Scientist: What surface does this antibody Fv cover on its target, a metal-binding protein from Halobacteriales? Here are the sequences.

Target: MQKTELLHLHSLFAELKRHLEREDAIDGPLEPYESMAVRPAHAHRSKDRHREATIELASTIADELAKNSKYADDGQVSTAAADG

Starting heavy chain (HC) and light chain (LC): VH: QVQLVQSGAEVKKPGASVKVSCKASGYTFTDYIIHWVRQAPGQGLEWMGWIKTRKGGTNYAQKFQGRVTMTRDTSISTAYMELSRLRSDDTAVYYCARSLYGYDSDDDDPKGYWGQGTLVTVSS VL: DIQMTQSPSSLSASVGDRVTITCRASQSIYYMLNWYQQKPGKAPKLLIYAADNLASGVPSRFSGSGSGTDFTLTISSLQPEDFATYYCQQNRRPPYTFGQGTKVEIK

Folding the sequences together gives this model.
Amino acid sequence: MQKTELLHLHSLFAELKRHLEREDAIDGPLEPYESMAVRPAHAHRSKDRHREATIELASTIADELAKNSKYADDGQVSTAAADG
Amino acid sequence: QVQLVQSGAEVKKPGASVKVSCKASGYTFTDYIIHWVRQAPGQGLEWMGWIKTRKGGTNYAQKFQGRVTMTRDTSISTAYMELSRLRSDDTAVYYCARSLYGYDSDDDDPKGYWGQGTLVTVSS
Amino acid sequence: DIQMTQSPSSLSASVGDRVTITCRASQSIYYMLNWYQQKPGKAPKLLIYAADNLASGVPSRFSGSGSGTDFTLTISSLQPEDFATYYCQQNRRPPYTFGQGTKVEIK
């Protein structure tokens, strides 16, 4: 995958994250993604860093959505730790 | 200017609980994660867990699972860490720290912000 | 859990010396490694984030390098205010473990 295509994917997932946060569908900030220190606007960062951040962002969004769909109607008592 | 100010030192008996507070100022409290880290006398740093301040979601180190509860009050920008069933080896300085990055941050130059620490002494 | 092993545990050095501290992760953490400096009675101070990025206000004699499992903090010319304990921390996966620390003392 070319770096420009990867930057578009990174941007797409970042916009999805923003949308889901506005809709209150996930709880940000999303770790480890935020701590990876790479954002779509950082075009000077390496392709490898963008790829790693994009993968973690997509994975973390998926995990957060699975929590909501899996436990939304169970009357779940707040767990003491995030399931990881 | 970002500040994290913690509650004062505490002395506890074994079996008791302690609740340490961490009041944040100078930034939007609900945009960042608060981490809790402790340090026993003469020892290294030990990560205890974090709390997402907007909805209160937590992640605890397995060692403290079942004994630690992290909460926050967004109306006063304050995070709390409560540790129960205290033992003598829980004697430590407890720190809160803000995450390097917050909600929707494009910041390339994060800064580390830590509270001043709270000494908790557990002795019989 | 990802274990972080620092080397050495302590060292003695003179002002002006080049100091190198290493940190090894038990599994890949990409570049998600922070370095902290701590002086007695004080909270840790961030020096380096994301393996090689100098935090704001930190002198340029500090540098970080490495990726994957092996990381290095270098102080190119040790100054009197650099005598402290240094910790690495991974922040790829909870628990965000620290190395055991490296104490840098005056020779």
């Amino acid at each position: 995958m070319q770096k420009t295509e990867l930057l578009h994917l990174h941007s797409l997932f970042a916009e999805l994250k923003r949308h889901l946060e506005r809709e209150d569908a996930i709880d940000g900030p999303l770790e480890p993604y935020e701590s990876m220190a790479v954002r779509p606007a950082h075009a000077h960062r390496s392709k490898d860093r963008h790829r790693e951040a994009t993968i973690e962002l997509a994975s973390t969004i998926a995990d957060e959505l699975a929590k909501n769909s899996k436990y939304a109607d169970d009357g779940q008592v707040s767990t003491a730790a995030a399931d990881g | 200017q970002v500040q994290l100010v913690q509650s004062g030192a505490e002395v506890k008996k074994p079996g008791a609980s302690v609740k340490v507070s961490c009041k944040a100022s100078g930034y939007t409290f609900t945009d960042y994660i608060i981490h809790w880290v402790r340090q026993a006398p003469g020892q290294g740093l030990e990560w205890m867990g974090w709390i997402k301040t907007r909805k209160g979601g937590t992640n605890y180190a397995q060692k403290f699972q079942g004994r630690v509860t992290m909460t926050r009050d967004t109306s006063i920008s304050t995070a709390y860490m409560e540790l129960s069933r205290l033992r003598s080896d829980d004697t430590a300085v407890y720190y809160c720290a803000r995450s390097l990055y917050g909600y929707d941050s494009d910041d390339d130059d994060p800064k580390g912000y830590w509270g001043q620490g709270t000494l908790v002494t557990v002795s019989s | 859990d990802i274990q972080m092993t620092q080397s050495p545990s302590s060292l003695s050095a003179s002002v002006g010396d080049r100091v190198t501290i290493t940190c090894r992760a038990s599994q890949s953490i990409y570049y998600m490694l922070n370095w902290y400096q701590q002086k007695p009675g004080k909270a840790p101070k961030l020096l380096i984030y994301a393996a090689d990025n100098l935090a704001s206000g930190v002198p340029s004699r500090f540098s970080g390098s490495g990726s994957g499992t092996d990381f290095t903090l270098t102080i190119s010319s040790l100054q009197p205010e650099d005598f402290a304990t240094y910790y690495c921390q991974q922040n790829r996966r909870p628990p965000y473990t620290f190395g055991q620390g490296t104490k840098v003392e005056i020779k």

Colleague: It covers an acidic loop around D24 to E31, a short helical stretch holding S35 and M36, and a neighbouring helix bearing R49, E52 and E56. Numbering is sequential along each chain, and residues with no HC or LC label are the target's. All structures and outcomes here are model predictions, untested by experiment. Each mutant is compared with the parent, the best design so far.

Scientist: Take K to G at HC position 52 with D to S at HC position 104. HC K52 hydrogen-bonds to the backbone of D27 and P29, and HC D104 forms a salt bridge with R18. Keep, cut, or indifferent?

Colleague: Cut; predicted binding worsens sharply. The mutant has no reliable docked position, so its contacts can't be read. Removing two polar anchors is a plausible cause, though their shares can't be separated.

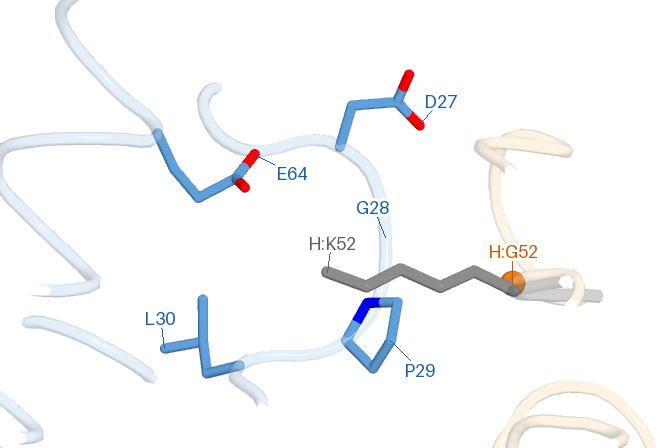
K to G at HC position 52 near target D27 to P29, with the old side chain gray, the new one orange and target residues blue. The close-ups each come from a single predicted structure, whose polar contacts are dashed; some don't hold up in repeat predictions, and the text doesn't count them.

Scientist: In CDR-H2, HC K55 lies against D27 and holds D24 by a salt bridge and a backbone hydrogen bond. Does K to Y at HC position 55 make a weaker binder?

Colleague: No, predicted binding is about unchanged. The tyrosine hydrogen-bonds to D24 and rests on D24 and D27, apparently making up for the lost charge pair. The parent stays.

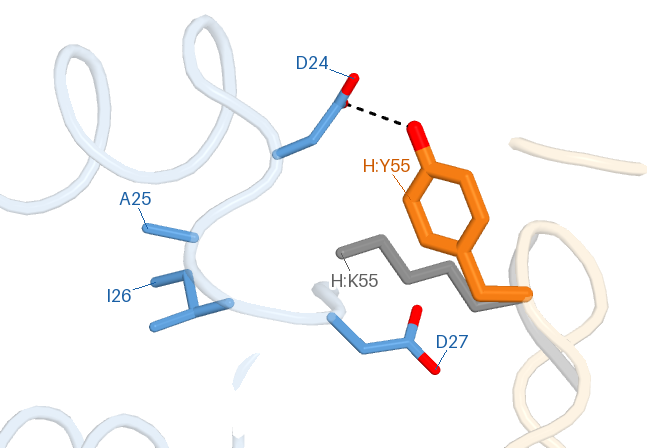
K to Y at HC position 55, beside target D24 to D27.

Scientist: LC Y96, in CDR-L3, only grazes E31. Which way does binding move with Y to R at LC position 96?

Colleague: Upward, in the prediction. The arginine forms a salt bridge with E31 and a hydrogen bond to S35, while HC W50 settles against E31. Pairing that carboxylate with a positive charge probably outweighs a new like-charge approach between HC D104 and E21. This mutant becomes the parent.

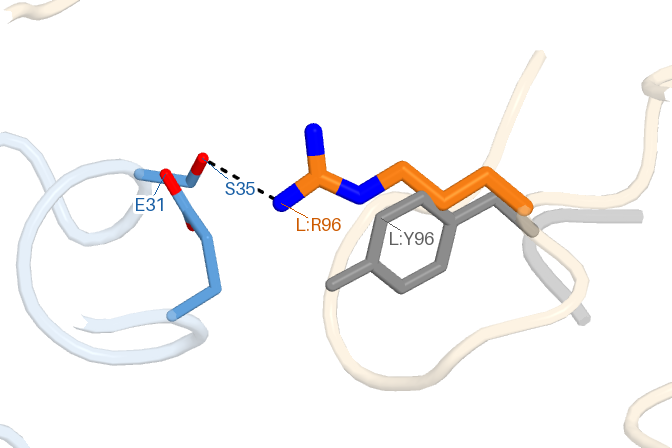
Y to R at LC position 96, with target E31 and S35.

Scientist: What follows from G to A at HC position 57 with N to E at LC position 53? The glycine's backbone hydrogen-bonds to D27, and the asparagine brushes R45 and R49.

Colleague: Little; computed binding stays level, so neither is kept. LC E53 gains a salt bridge with R45, but HC A57 loses the bond to D27. The two may cancel, or both may matter little.

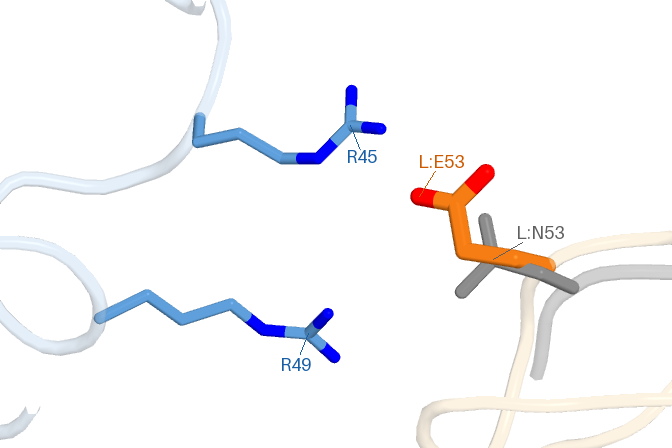
N to E at LC position 53, near target R45 and R49.

Scientist: LC Y30 rests on M36, E52 and E56, hydrogen-bonding to E56, and LC D52 pairs with R49. Imagine the parent with Y to Q at LC position 30 and D to S at LC position 52. How would affinity compare?

Colleague: Predicted affinity is comparable, and the parent stands. The glutamine only skims M36 and E52, and the serine has no lasting contact. The original contacts may be dispensable, or offset by new HC hydrogen bonds to I26 and H42.

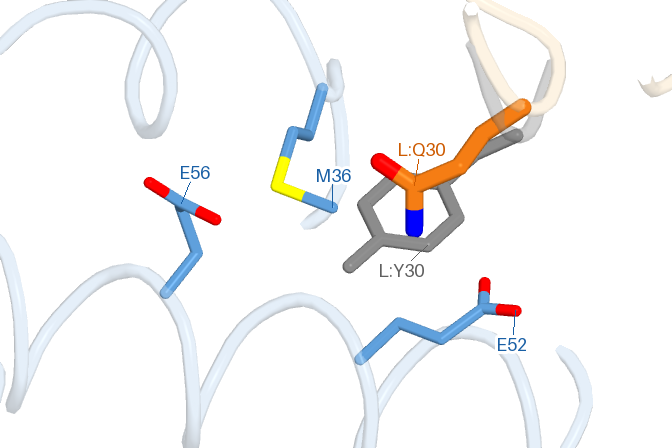
Y to Q at LC position 30, facing target M36, E52 and E56.

Scientist: HC Y32 hardly reaches P29, and LC N91 lightly meets P32 and S35. Could Y to L at HC position 32 with N to L at LC position 91 boost binding?

Colleague: Yes, the model favors it, and both edits enter the parent. LC L91 packs against S35, HC L32 remains marginal at P29, and LC R93 regains its starting salt bridge to E56. A snugger fit at S35 is a plausible reason, but neither edit is isolated.

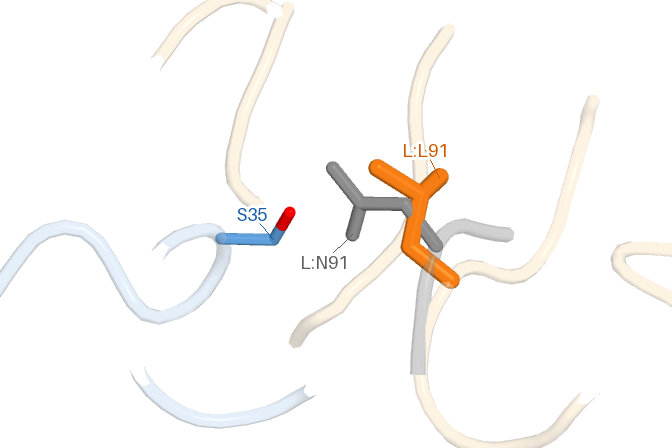
N to L at LC position 91, next to target S35.

Scientist: HC G102, in CDR-H3, makes faint contact with P29 and E34. What's your call on G to S at HC position 102?

Colleague: Cut; modelled binding worsens. The serine adds a backbone hydrogen bond to R39, but HC Y101 leaves E34 and LC R93 loses E56. The loop may need glycine's flexibility to seat its neighbours.

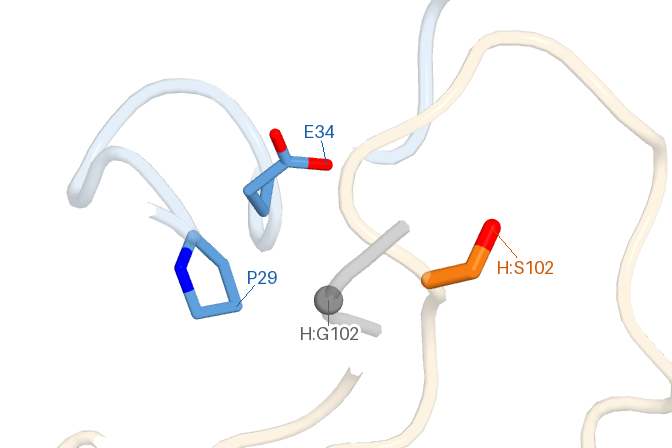
G to S at HC position 102, near target P29 and E34.

Scientist: HC G56 grazes D27, and LC L91 sits against S35. Is the binder weaker with G to V at HC position 56 and L to E at LC position 91?

Colleague: Yes, it is predicted to be weaker, so both are dropped. The glutamate still packs against S35, the valine makes no stable contact, and HC G57 loses its bond to D27. Valine may distort the CDR-H2 turn, or glutamate may be unwelcome near an acidic surface.

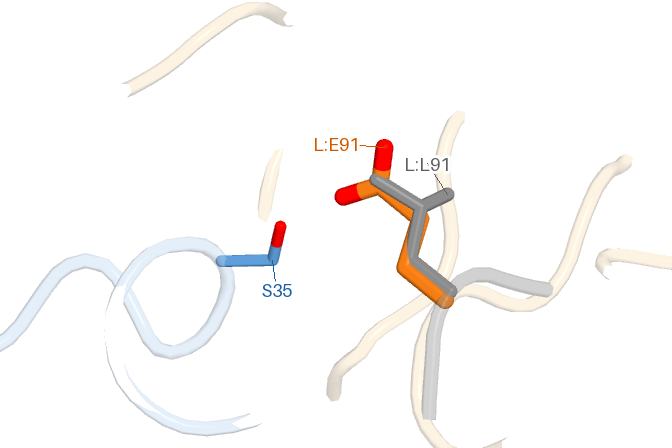
L to E at LC position 91, against target S35.

Scientist: Where does binding go with M to L at LC position 32 and R to Y at LC position 96? The methionine covers P32, S35 and M36, and the arginine holds E31 and S35.

Colleague: Downward, by the model. The leucine no longer packs on P32, the tyrosine scarcely meets E31, and HC W50 loses E31 too. Undoing the earlier arginine gain could explain it, though the leucine may contribute. The parent stays.

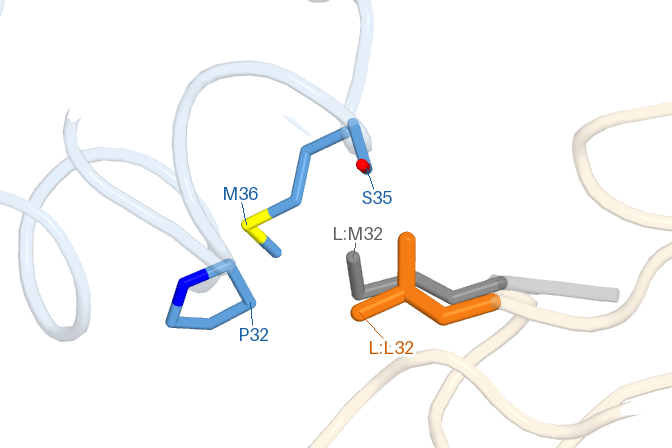
M to L at LC position 32, with target P32, S35 and M36.

Scientist: HC K55 now lies along D24, I26 and D27, bonded to D24, and LC L91 meets S35. What is the consequence of K to R at HC position 55 with L to N at LC position 91?

Colleague: Predicted binding weakens, and neither is kept. The arginine retains the backbone bond to D24 but no salt bridge, and the asparagine loosens from S35. Tyrosine at HC position 55 gives up that bridge harmlessly, so I suspect the lost leucine, without proof.

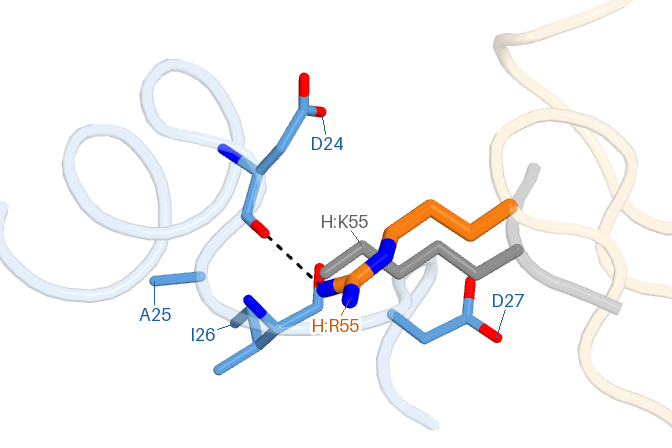
K to R at HC position 55, along target D24 to D27.

Scientist: In CDR-H1, HC L32 brushes P29 and HC I33 packs against P29 and E31. How would a version with L to Y at HC position 32 and I to L at HC position 33 compare?

Colleague: Its expected affinity is far lower, so it is discarded. Both residues touch the same partners as before, leaving the drop unexplained by contacts. Isoleucine's branching may fit better, but the returning tyrosine could share the blame.

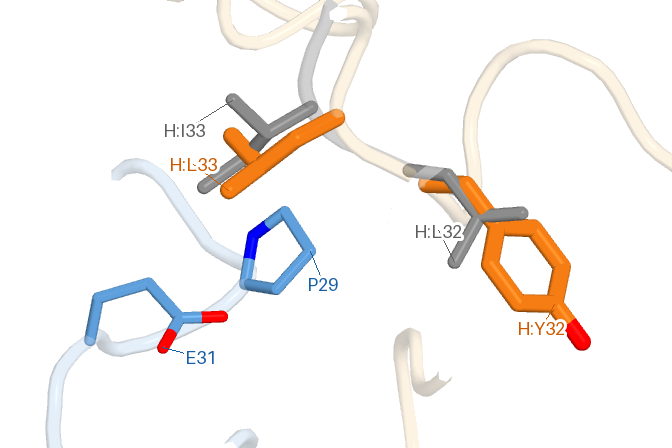
L to Y at HC position 32 and I to L at HC position 33, by target P29 and E31.

Scientist: LC R96 has its salt bridge to E31 and hydrogen bond to S35. Could R to K at LC position 96 strengthen binding?

Colleague: No, the prediction is weaker binding, and arginine stays. Lysine makes both interactions, yet LC Y30 and LC R92 lose E56. Charge alone seems insufficient; arginine's longer, flat-ended side chain may position the LC better.

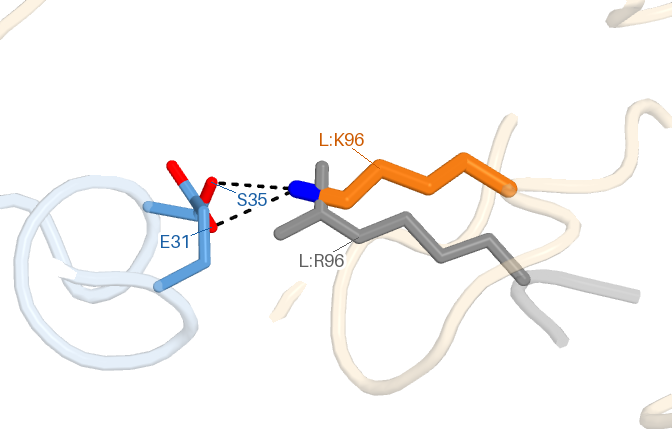
R to K at LC position 96, with target E31 and S35.

Scientist: LC Y31, in CDR-L1, hydrogen-bonds to the M36 backbone and leans on M36 and R49. Would you keep or cut Y to V at LC position 31?

Colleague: I'm indifferent; predicted binding is flat, and the parent stands. Valine keeps only R49, while HC contacts with I26, P29 and R39 appear. Those may compensate, or the tyrosine may contribute little.

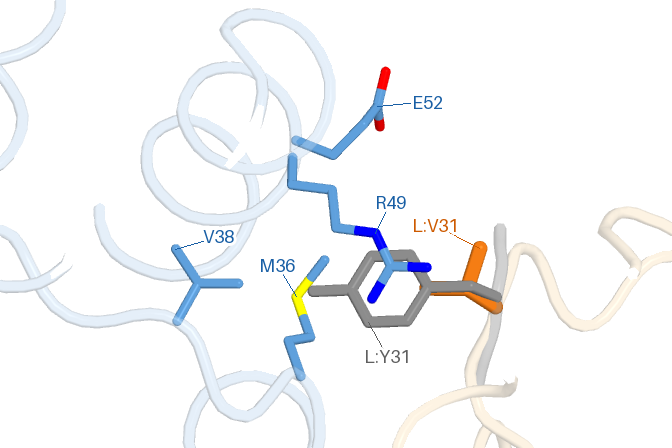
Y to V at LC position 31, near target M36 and R49.

Scientist: HC G102 skims P29 and E34, and LC R96 grips E31 and S35. Does G to S at HC position 102 with R to S at LC position 96 weaken the binder?

Colleague: Yes, greatly, in the model, so both go. LC S96 holds nothing steadily, HC S102 just grazes R39, and packing on E31 and E34 is lost. The HC edit costs less alone, suggesting that removing the arginine adds to the damage.

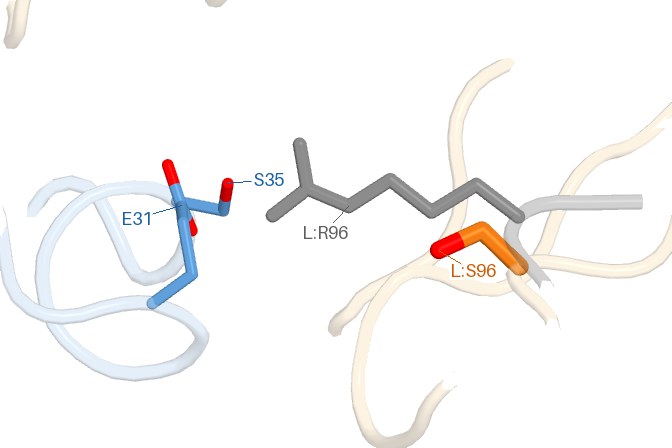
R to S at LC position 96, opposite target E31 and S35.

Scientist: HC K52 bonds to the D27 and P29 backbone, and LC Y30 covers M36, E52 and E56. Which direction does binding take with K to R at HC position 52 and Y to P at LC position 30?

Colleague: Neither; computed binding is about level, leaving the parent in place. Arginine preserves both hydrogen bonds, as another long, positive donor might. Proline keeps only E52, again suggesting that this tyrosine is replaceable.

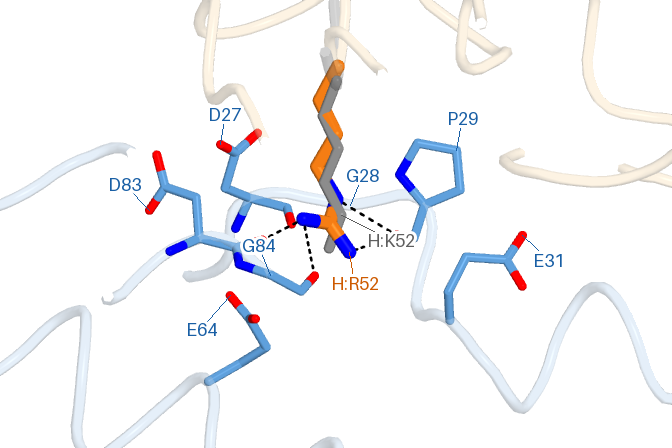
K to R at HC position 52, beside target D27 to P29.

Scientist: Besides those bonds, HC K52 rests on D27 and G28, while HC T58 has no regular partner. What happens with K to F at HC position 52 and T to M at HC position 58?

Colleague: Predicted binding becomes much weaker, and both are dropped. Phenylalanine lies on G28 and P29 but can't donate side-chain hydrogen bonds, and HC K55 and HC G57 lose their backbone bonds too. The methionine finds no partner. Losing the donor is the likelier cause, though it isn't isolated.

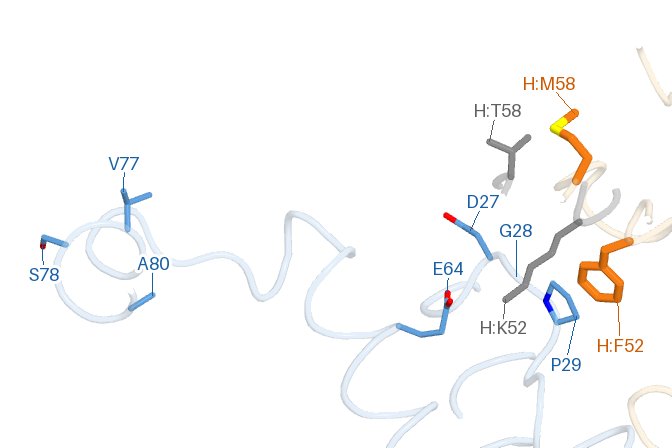
K to F at HC position 52 and T to M at HC position 58, near target D27 to P29.

Scientist: HC D108, in CDR-H3, now only brushes H42. How would affinity compare after D to Y at HC position 108?

Colleague: Roughly the same, by prediction, so the parent stays. The tyrosine makes no persistent contact, suggesting a peripheral position. Elsewhere, HC Y101 gains S35 and LC D52 loses R49.

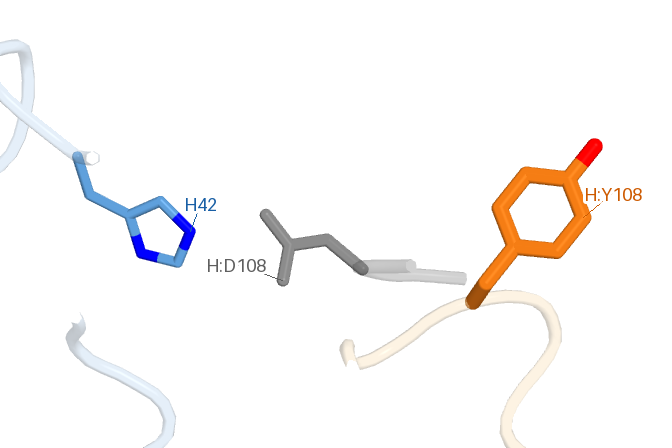
D to Y at HC position 108, near target H42.

Scientist: Which design comes out best?

Colleague: The one with Y to L at HC position 32, N to L at LC position 91 and Y to R at LC position 96. It is predicted to bind far better than the start, with a confidently modelled interface.

Its sequence: VH: QVQLVQSGAEVKKPGASVKVSCKASGYTFTDLIIHWVRQAPGQGLEWMGWIKTRKGGTNYAQKFQGRVTMTRDTSISTAYMELSRLRSDDTAVYYCARSLYGYDSDDDDPKGYWGQGTLVTVSS VL: DIQMTQSPSSLSASVGDRVTITCRASQSIYYMLNWYQQKPGKAPKLLIYAADNLASGVPSRFSGSGSGTDFTLTISSLQPEDFATYYCQQLRRPPRTFGQGTKVEIK

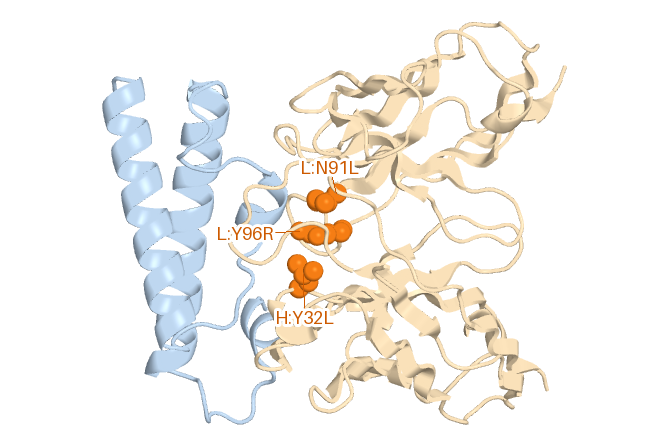
The final complex, with the target pale blue, the binder pale orange and side chains that differ from the start as orange spheres.

Scientist: So what does this target want from a binder?

Colleague: The predictions favor positive hydrogen-bond donors along its acidic loop. The clearest case is arginine at LC position 96, reaching E31 and S35; even lysine falls short. HC position 52 appears to need lysine or arginine for the backbone of D27 and P29. Close packing around P29 to M36 also seems favored, with HC I33, LC M32 and LC L91, though that evidence comes from paired edits.

LC positions 30, 31, 52 and 53 and HC position 108 look tolerant, and HC position 55 accepts tyrosine. The predictions argue against replacing HC G102 with serine or stripping the donors from HC position 52 and LC position 96, and less firmly against valine at HC position 56 or a polar residue at LC position 91.